# Antibody Fv mutations against a DUF3304 domain-containing protein

Target, a DUF3304 domain-containing protein from Novosphingobium endophyticum: MLPVAAFLGSSIPAGACIPPTMDVVNRISSVIVEGEFVISDGGAGAGYIVPKRVKKGKRLTRYEVRWDPHEEEKLQSHEIDCMVSIPESGTSEIFYLFRNSNKMFNIIGRAGR

Starting Fv, numbered sequentially along each chain: VH: EVQLQQSGPVLVKPGASVKISCKASGYTNIAANFHWVRQSNGKSLEWIGRIQLVFEQTSYKHNFKDKASLTVDKSSSTAYMELHSLTSEDSAVYYCARTRLDYWGQGTTLTVSS VL: QAVVTQESALTTSPGETVTLTCRSSTGAITKNDYVNWVQEKPDHLFTGLIAGTTIRLPGVPARFSGSLIGDKAALTITGAQTEDEAIYFCALLYNGLWVFGGGTKLTVL

Predicted starting complex, target first:
């Protein structure tokens, strides 16, 4: 249960967004994968995930990830718009992926271990 | 280049409902938010609400909670705002804007006249 | 409920520095608040300038900057140009909702 003080501005940020529940994130994710995130040498909002363990969806050799680097650079954007920050290259985590129409993925959730 | 194209002007009678569209092109961040704002008498701006494209989460300013209903079509990257029980006080130009209020649509003029 | 207040009008000249302010009825605007600045040019042409109080959005000229001054948010135009004549709105994020100020009409003579 979240602390009562959250509505008094103490333990939960008084931001623009309320994050989706993990049930919603799980349901909307087309892929849930534990693996290593790598930023592509081109650098312009492109990277991939090398899977270690696929928890949901089809196993691929790697998952091509795209983002808008200008939107990712925002300070506190995940607190304002519930946008997921892009990890540093080499980060190993559980990634929640949404497949867009062009066989590419967006990261819509992250879970560190 | 990001562009937000809104549906055309609307003239309706009091009590009607209307649906305004906002199609995003040139950019496909699936996690984007669409904001809706109205401008009355060419001057003041009121934030109405927002909808998140992927999760379809909504937030509304209190006075618009029963006035506006926000939806999206993920496949076309189009946001919609339906306005209910219209009165002459709802006459305004309605705008959609992206995530950071950085790109705005061209506006949709709504005229409610008896 | 929050009321956001801006100067109704300001006049400046080309090359001058002008500062527009944004004040909240709910208290001081601090580094923990989010304030955006938006420009309206003739025929309802809206463009975002500043997000998150200080972050200049892509494509926005460097003469625009956002800051905190005392208990207010501020938009500063360093070296104003004639094309900067416009209406400038601030928007404050308060309790998860955006609240717009009344807008400042900037005249550049």
């Amino acid at each position: 249960m979240l602390p009562v003080a959250a509505f008094l501005g103490s333990s939960i940020p008084a931001g623009a967004c309320i994050p989706p529940t993990m049930d919603v994130v799980n349901r909307i994710s087309s892929v849930i994968v534990e693996g290593e995130f790598v930023i592509s040498d081109g650098g312009a909002g492109a990277g991939y995930i090398v899977p270690k363990r696929v928890k949901k969806g089809k196993r691929l050799t790697r998952y091509e990830v795209r983002w808008d680097p200008h939107e990712e650079e925002k300070l506190q954007s995940h607190e304002i718009d519930c946008m997921v920050s892009i990890p540093e290259s080499g980060t190993s985590e559980i990634f929640y992926l949404f497949r867009n129409s062009n066989k590419m993925f967006n990261i819509i959730g992250r879970a560190g271990r | 280049e990001v562009q937000l194209q809104q549906s055309g002007p609307v003239l309706v009678k009091p009590g009607a409902s209307v649906k305004i569209s906002c199609k995003a092109s040139g950019y496909t961040n699936i996690a984007a938010n669409f904001h809706w704002v109205r401008q009355s008498n060419g001057k003041s701006l009121e934030w109405i609400g927002r909808i998140q494209l992927v999760f379809e989460q909504t937030s509304y300013k209190h006075n618009f909670k029963d006035k506006a209903s926000l939806t999206v079509d993920k496949s076309s990257s189009t946001a919609y705002m339906e306005l209910h029980s219209l009165t002459s006080e709802d006459s305004a130009v309605y705008y959609c804007a992206r995530t950071r209020l950085d790109y705005w649509g061209q506006g949709t003029t709504l005229t409610v006249s008896s | 409920q929050a009321v956001v207040t801006q100067e109704s009008a300001l006049t400046t000249s080309p090359g001058e520095t002008v500062t527009l302010t944004c004040r909240s009825s709910t208290g001081a605007i601090t580094k923990n608040d989010y304030v955006n600045w938006v420009q309206e040019k003739p025929d309802h042409l809206f463009t975002g300038l500043i997000a998150g109080t200080t972050i200049r959005l892509p494509g926005v000229p460097a003469r625009f900057s956002g800051s905190l001054i005392g208990d207010k948010a501020a938009l500063t135009i360093t070296g104003a140009q004639t094309e900067d004549e416009a209406i400038y709105f601030c928007a404050l994020l308060y309790n998860g909702l955006w609240v717009f100020g009344g807008g400042t009409k900037l005249t550049v003579l």

All structures and binding outcomes here were computed, not measured.

Mutant 1. Heavy F55M replaced a CDR-H2 phenylalanine that lay against target P20, V24, V25, I28 and I108. Predicted affinity was reduced from that of the starting design. The complex could not be modelled reliably. Methionine is also hydrophobic, but its thin, flexible chain probably covered this broad nonpolar patch less well than a ring.

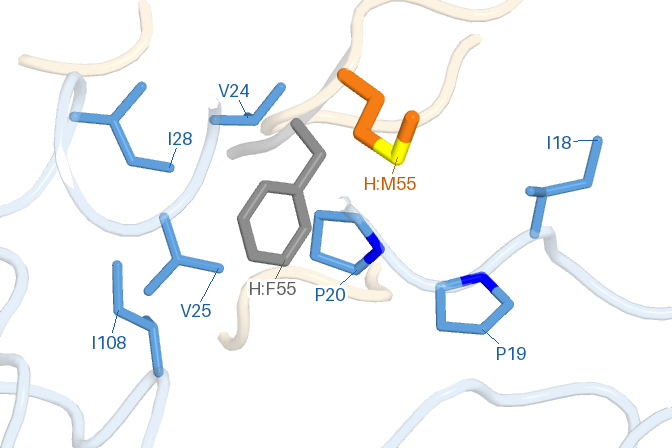
Heavy F55M near target P20, V24, V25, I28 and I108, with the old side chain gray, the new one orange and the target blue. Throughout, dashed lines are the polar contacts of just the one model drawn; the text goes by what most predictions agree on, which may be fewer bonds.

Mutant 2. Heavy I30L/R50L changed a CDR-H1 isoleucine resting on target F98 and N106 and a CDR-H2 arginine that grazed target A16, C17, I18 and D81. If both were made, binding would probably be compromised. No dependable pose emerged, so either the altered branching at heavy 30 or the lost charge near target D81 could have been responsible.

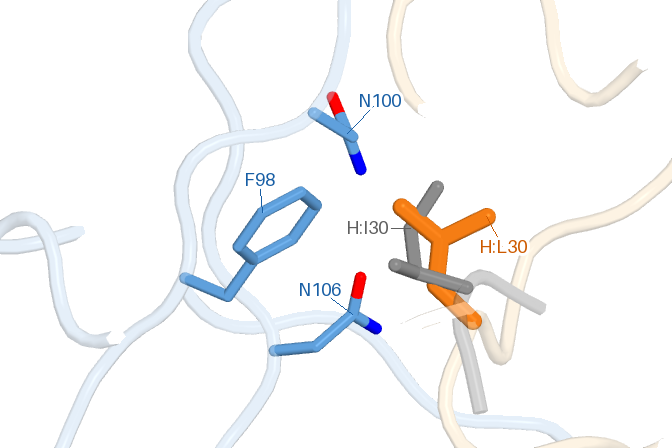
Heavy I30L beside target F98, N100 and N106.

Mutant 3. Heavy Y27K/N33W altered two CDR-H1 residues: the tyrosine touched target D68, and the asparagine hydrogen-bonded to the backbone of target D81. With these installed, the Fv was predicted to be an inferior binder. Its placement was uncertain. Lysine might have suited the acidic surroundings, but tryptophan may have been too bulky for a small polar residue's place.

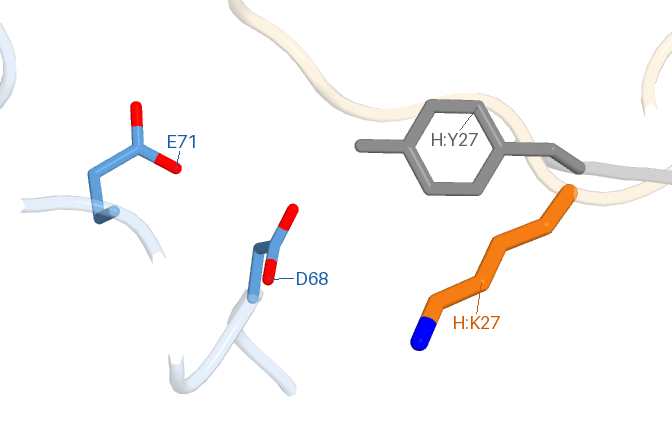
Heavy Y27K beside target D68 and E71.

Mutant 4. Light Y34F/L93F changed a CDR-L1 tyrosine that packed against target Q76 and I80 and hydrogen-bonded to E79, along with a CDR-L3 leucine at the margin of target G15, A16 and I80. The Fv was then expected to bind more weakly. The model gave no trustworthy arrangement. Removing the tyrosine hydroxyl ruled out its hydrogen bond, though crowding at light 93 was also possible.

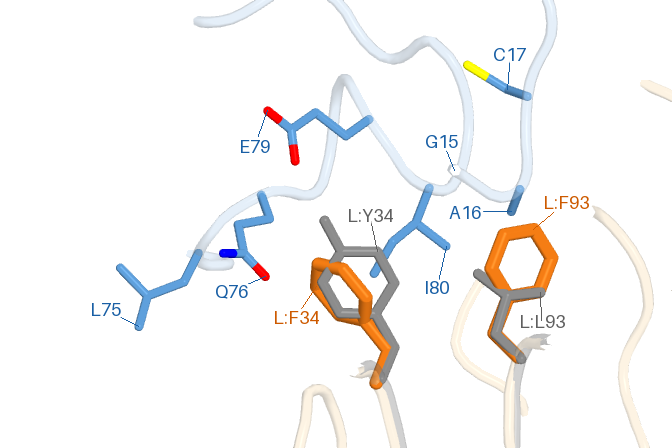
Light Y34F/L93F overlaid on the earlier pose, near target G15, A16, Q76, E79 and I80.

Mutant 5. Heavy R98I with light Y34V replaced a CDR-H3 arginine salt-bridged to target E71 and the tyrosine contacting target Q76, E79 and I80. Computed affinity turned out lower. The pose was unresolved. Neither new side chain could form polar bonds to a glutamate, a plausible cost that could not be divided between them.

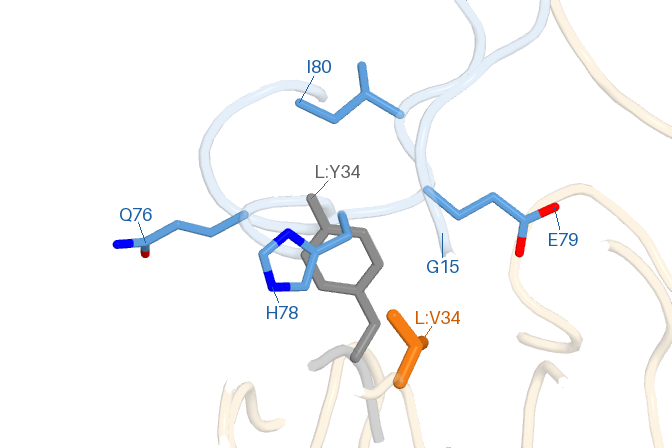
Light Y34V near target Q76, H78, E79 and I80.

Mutant 6. Heavy I30V shortened the isoleucine lying on target F98 and N106. Predicted affinity was essentially unchanged, and the starting design remained the running best. Valine kept target N106 but lost F98, while small contacts shifted elsewhere. Its isoleucine-like branching may have preserved enough of the fit.

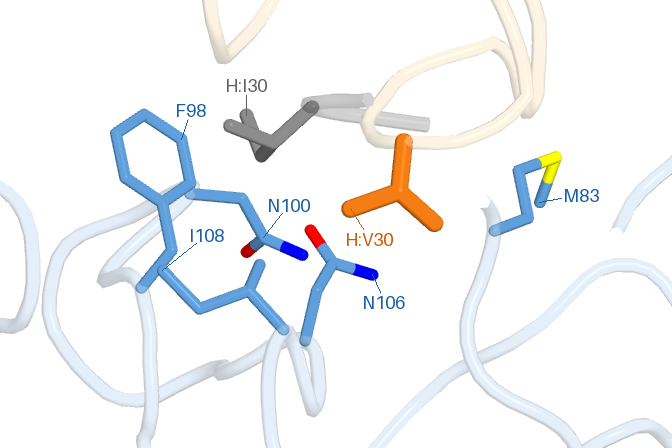
Heavy I30V near target F98, N106 and I108.

Mutant 7. Heavy Y27W with light G96S changed the tyrosine on target D68 and a CDR-L3 glycine that only brushed target G15. Binding would probably be about the same with this pair, and it was not kept. The tryptophan found no stable contact, whereas the serine packed against target G15 and A16 and hydrogen-bonded to their backbone. A gain may have offset a loss, or neither may have mattered much.

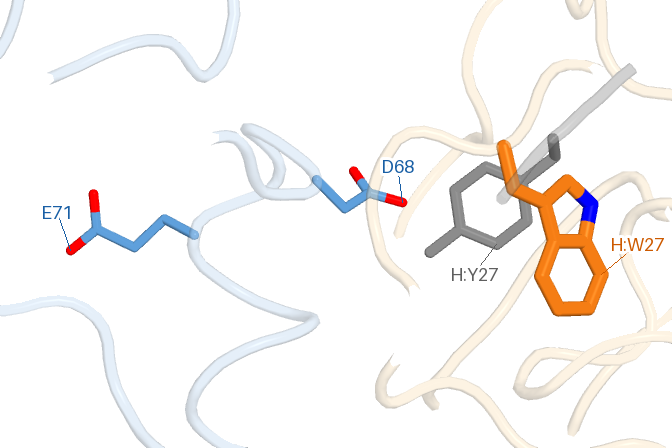
Heavy Y27W beside target D68 and E71.

Mutant 8. Heavy N33H/F55L replaced the asparagine bonded to the target D81 backbone and the phenylalanine on the patch around target V24. The result was modelled as an inferior binder. No convincing pose was found. Leucine offered less surface than the ring, echoing mutant 1, but histidine could also have disturbed the backbone hydrogen bond.

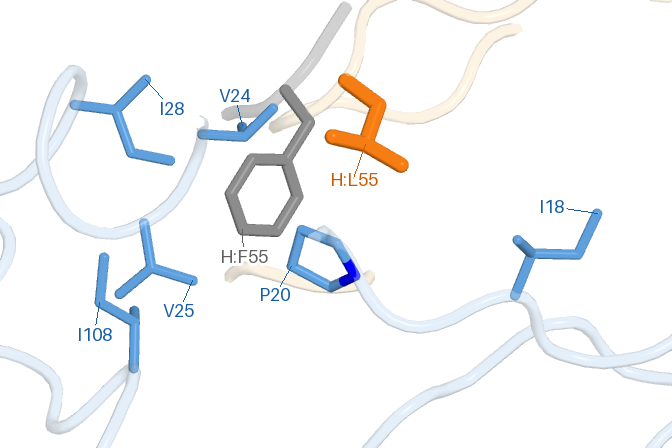
Heavy F55L near target P20, V24, V25, I28 and I108.

Mutant 9. Heavy A31W enlarged a CDR-H1 alanine that scarcely reached target M83. The Fv was predicted to bind more strongly and became the running best. The tryptophan packed against target E71, L75, C82, M83 and V84, apparently filling a largely nonpolar space that alanine had left open. The pose shifted: light Y34 and L93 gained target H78, heavy F55 lost target V25 and I28, and heavy T99 lost target D81.

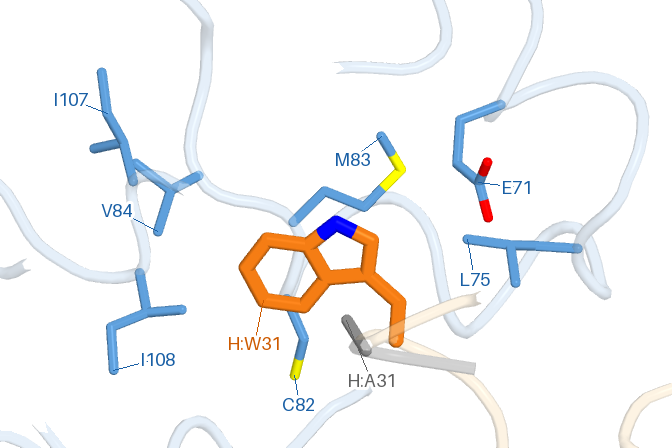
Heavy A31W among target E71, L75, C82, M83 and V84.

Mutant 10. Heavy F55V/E56M changed the phenylalanine, now on target P20, V24 and I108, and a neighbouring glutamate in marginal contact with target I28. Computed affinity turned out far lower than for the running best. The Fv could not be placed with confidence. Valine was probably too short to span the patch, although the methionine's share was unknown.

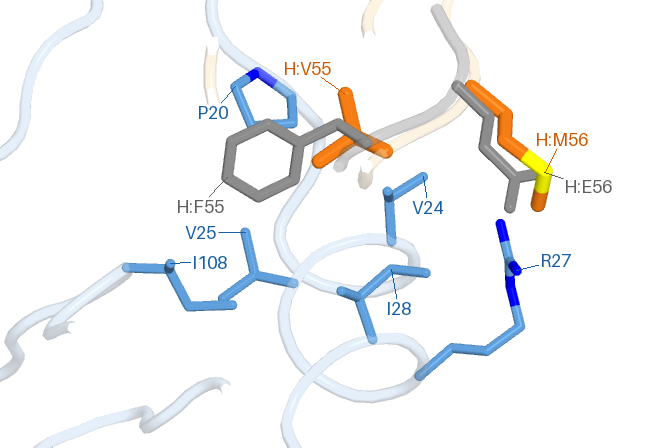
Heavy F55V/E56M overlaid on the earlier pose, near target P20, V24, R27, I28 and I108.

Mutant 11. Heavy N29A/F55P replaced a CDR-H1 asparagine hydrogen-bonded to target E71 and the same phenylalanine. Predicted affinity was sharply reduced. There was no reliable pose to inspect. Alanine could not make the side-chain hydrogen bond, and proline both removed the aromatic ring and constrained the loop, so either mutation could have been costly.

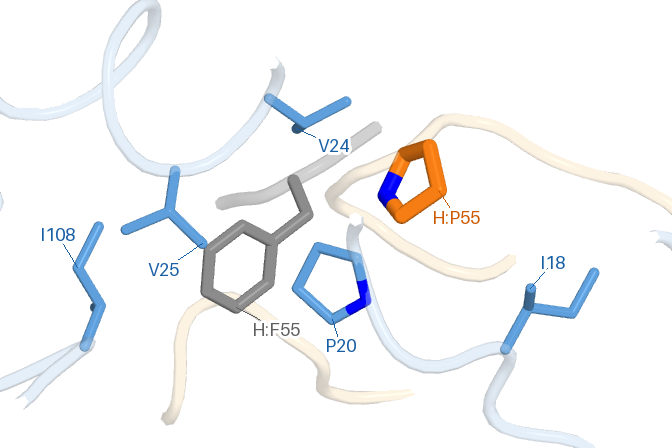
Heavy F55P near target P20, V24, V25 and I108.

Mutant 12. Heavy I30A/N33D changed the isoleucine on target F98 and N106 and the asparagine, which in this pose hydrogen-bonded to target E79. If both were made, binding would probably be severely compromised. The binding geometry was left uncertain. Alanine gave up packing surface and aspartate put a negative charge near a glutamate, both likely penalties.

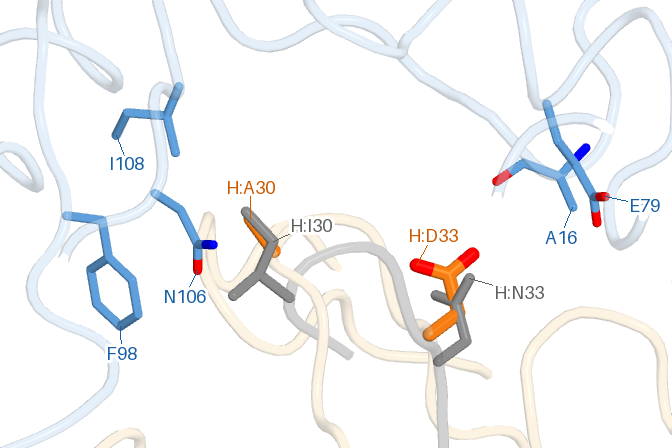
Heavy I30A/N33D near target E79, F98, N106 and I108.

Mutant 13. Heavy N29S with light I55K changed the asparagine bonded to target E71 and a CDR-L2 isoleucine that no longer had a steady partner. This was predicted to be a superior binder, and it became the running best, retaining heavy A31W. Serine kept the bond to target E71, and lysine just reached target E73. Heavy F55 regained target V25, and heavy T99 hydrogen-bonded to target E79. A shorter hydrogen-bond donor or a positive charge near the acidic helix may have helped, but neither was tested alone.

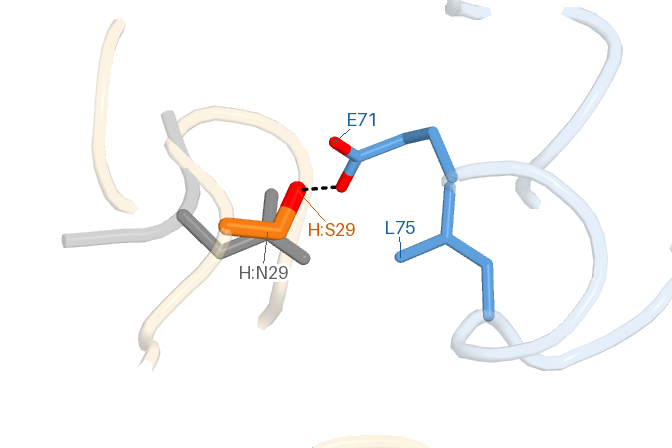
Heavy N29S beside target E71 and L75.

Mutant 14. Heavy I30P/F55Y replaced the isoleucine, now on target N106, and the phenylalanine covering target P20, V24, V25, I28 and I108. The Fv was expected to bind far more weakly. Proline touched target N106 and I108, while tyrosine lost target V25 and I108. The pose moved, separating heavy W31 from target L75 and heavy N33 from target E79. The hydroxyl may have suited the nonpolar patch poorly, or proline may have distorted CDR-H1.

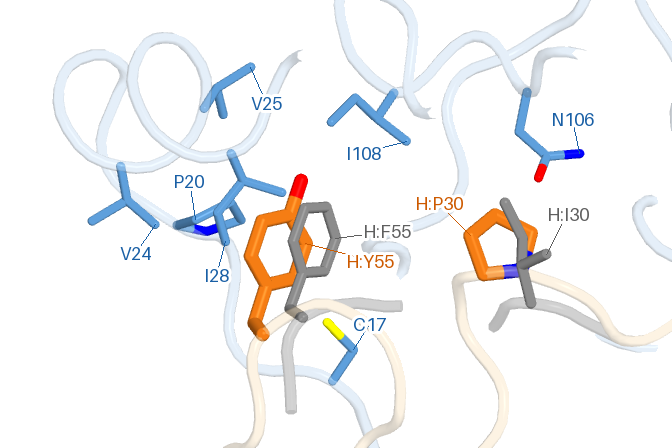
Heavy I30P/F55Y near target P20, V24, V25, I28, N106 and I108.

Mutant 15. Heavy R100K exchanged a CDR-H3 arginine that hydrogen-bonded to the backbone of target E73 and lay along K74, L75 and Q76. Computed affinity turned out about equal, so arginine stayed. Lysine kept these contacts except target Q76, suggesting that either long, positively charged side chain could serve.

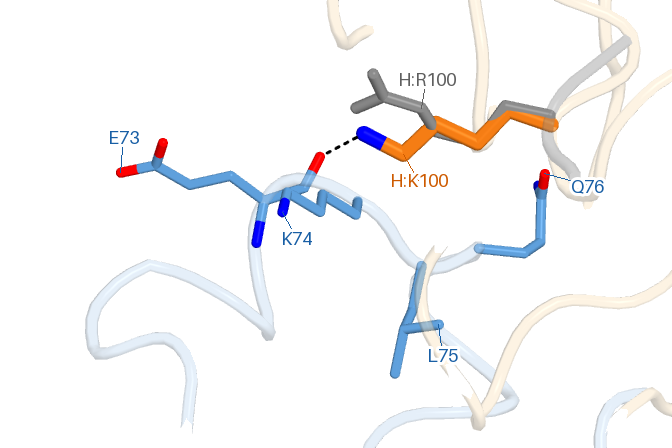
Heavy R100K along target E73, K74, L75 and Q76.

Mutant 16. Heavy V54I with light G96Q changed a CDR-H2 valine touching target F98 and the CDR-L3 glycine, which had no stable contact. Predicted affinity was improved, and both were kept. Isoleucine reached target I28 and I108 as well as F98, and glutamine hydrogen-bonded to the backbone of target A16, while heavy T99 lost its bond to target E79. Fuller hydrophobic packing and the new backbone bond were both plausible contributors.

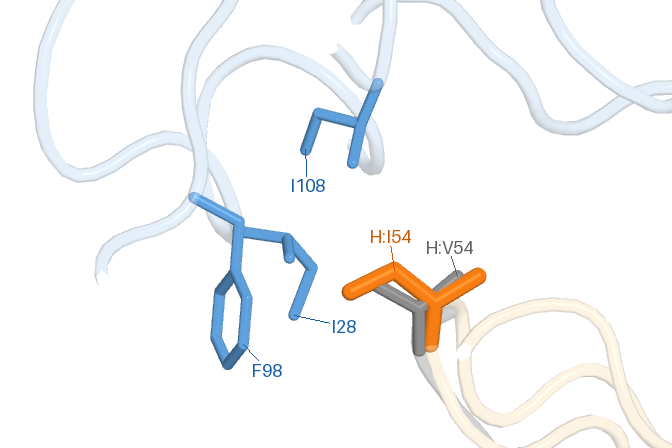
Heavy V54I against target I28, F98 and I108.

Mutant 16 was the overall best, carrying heavy N29S/A31W/V54I and light I55K/G96Q. Its predicted binding was far better than the starting design's, with moderate confidence in the modelled interface.

Final Fv: VH: EVQLQQSGPVLVKPGASVKISCKASGYTSIWANFHWVRQSNGKSLEWIGRIQLIFEQTSYKHNFKDKASLTVDKSSSTAYMELHSLTSEDSAVYYCARTRLDYWGQGTTLTVSS VL: QAVVTQESALTTSPGETVTLTCRSSTGAITKNDYVNWVQEKPDHLFTGLIAGTTKRLPGVPARFSGSLIGDKAALTITGAQTEDEAIYFCALLYNQLWVFGGGTKLTVL

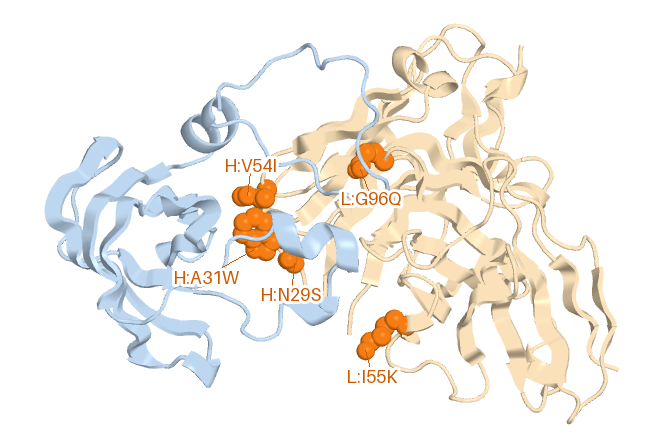
The final complex, with the target pale blue, the Fv pale orange and side chains that differ from the start as orange spheres.

The predictions favored hydrophobic heavy-chain residues at the core of the interface. Tryptophan at heavy 31, the only mutation to improve predicted binding on its own, ended against target E71, L75, M83, V84 and I108. Phenylalanine at heavy 55 covered target P20, V24, V25, I28 and I108, with isoleucine at heavy 54 extending the packing to target F98. Heavy 30, on target N106, accepted isoleucine or valine.

Around this core, they favored hydrogen-bonding side chains: heavy Y27 and S29 for target E71, arginine or lysine at heavy 100 for the target E73 backbone, light N36 for target Q76 and light Q96 for the target A16 backbone. Lysine at light 55 was compatible with the acidic edge near target E73.

The predictions most consistently disfavored replacing heavy F55. They also argued against losing polar groups that faced target glutamates, replacing heavy N33, and putting proline in CDR-H1 or CDR-H2, although those warnings rested on paired mutations.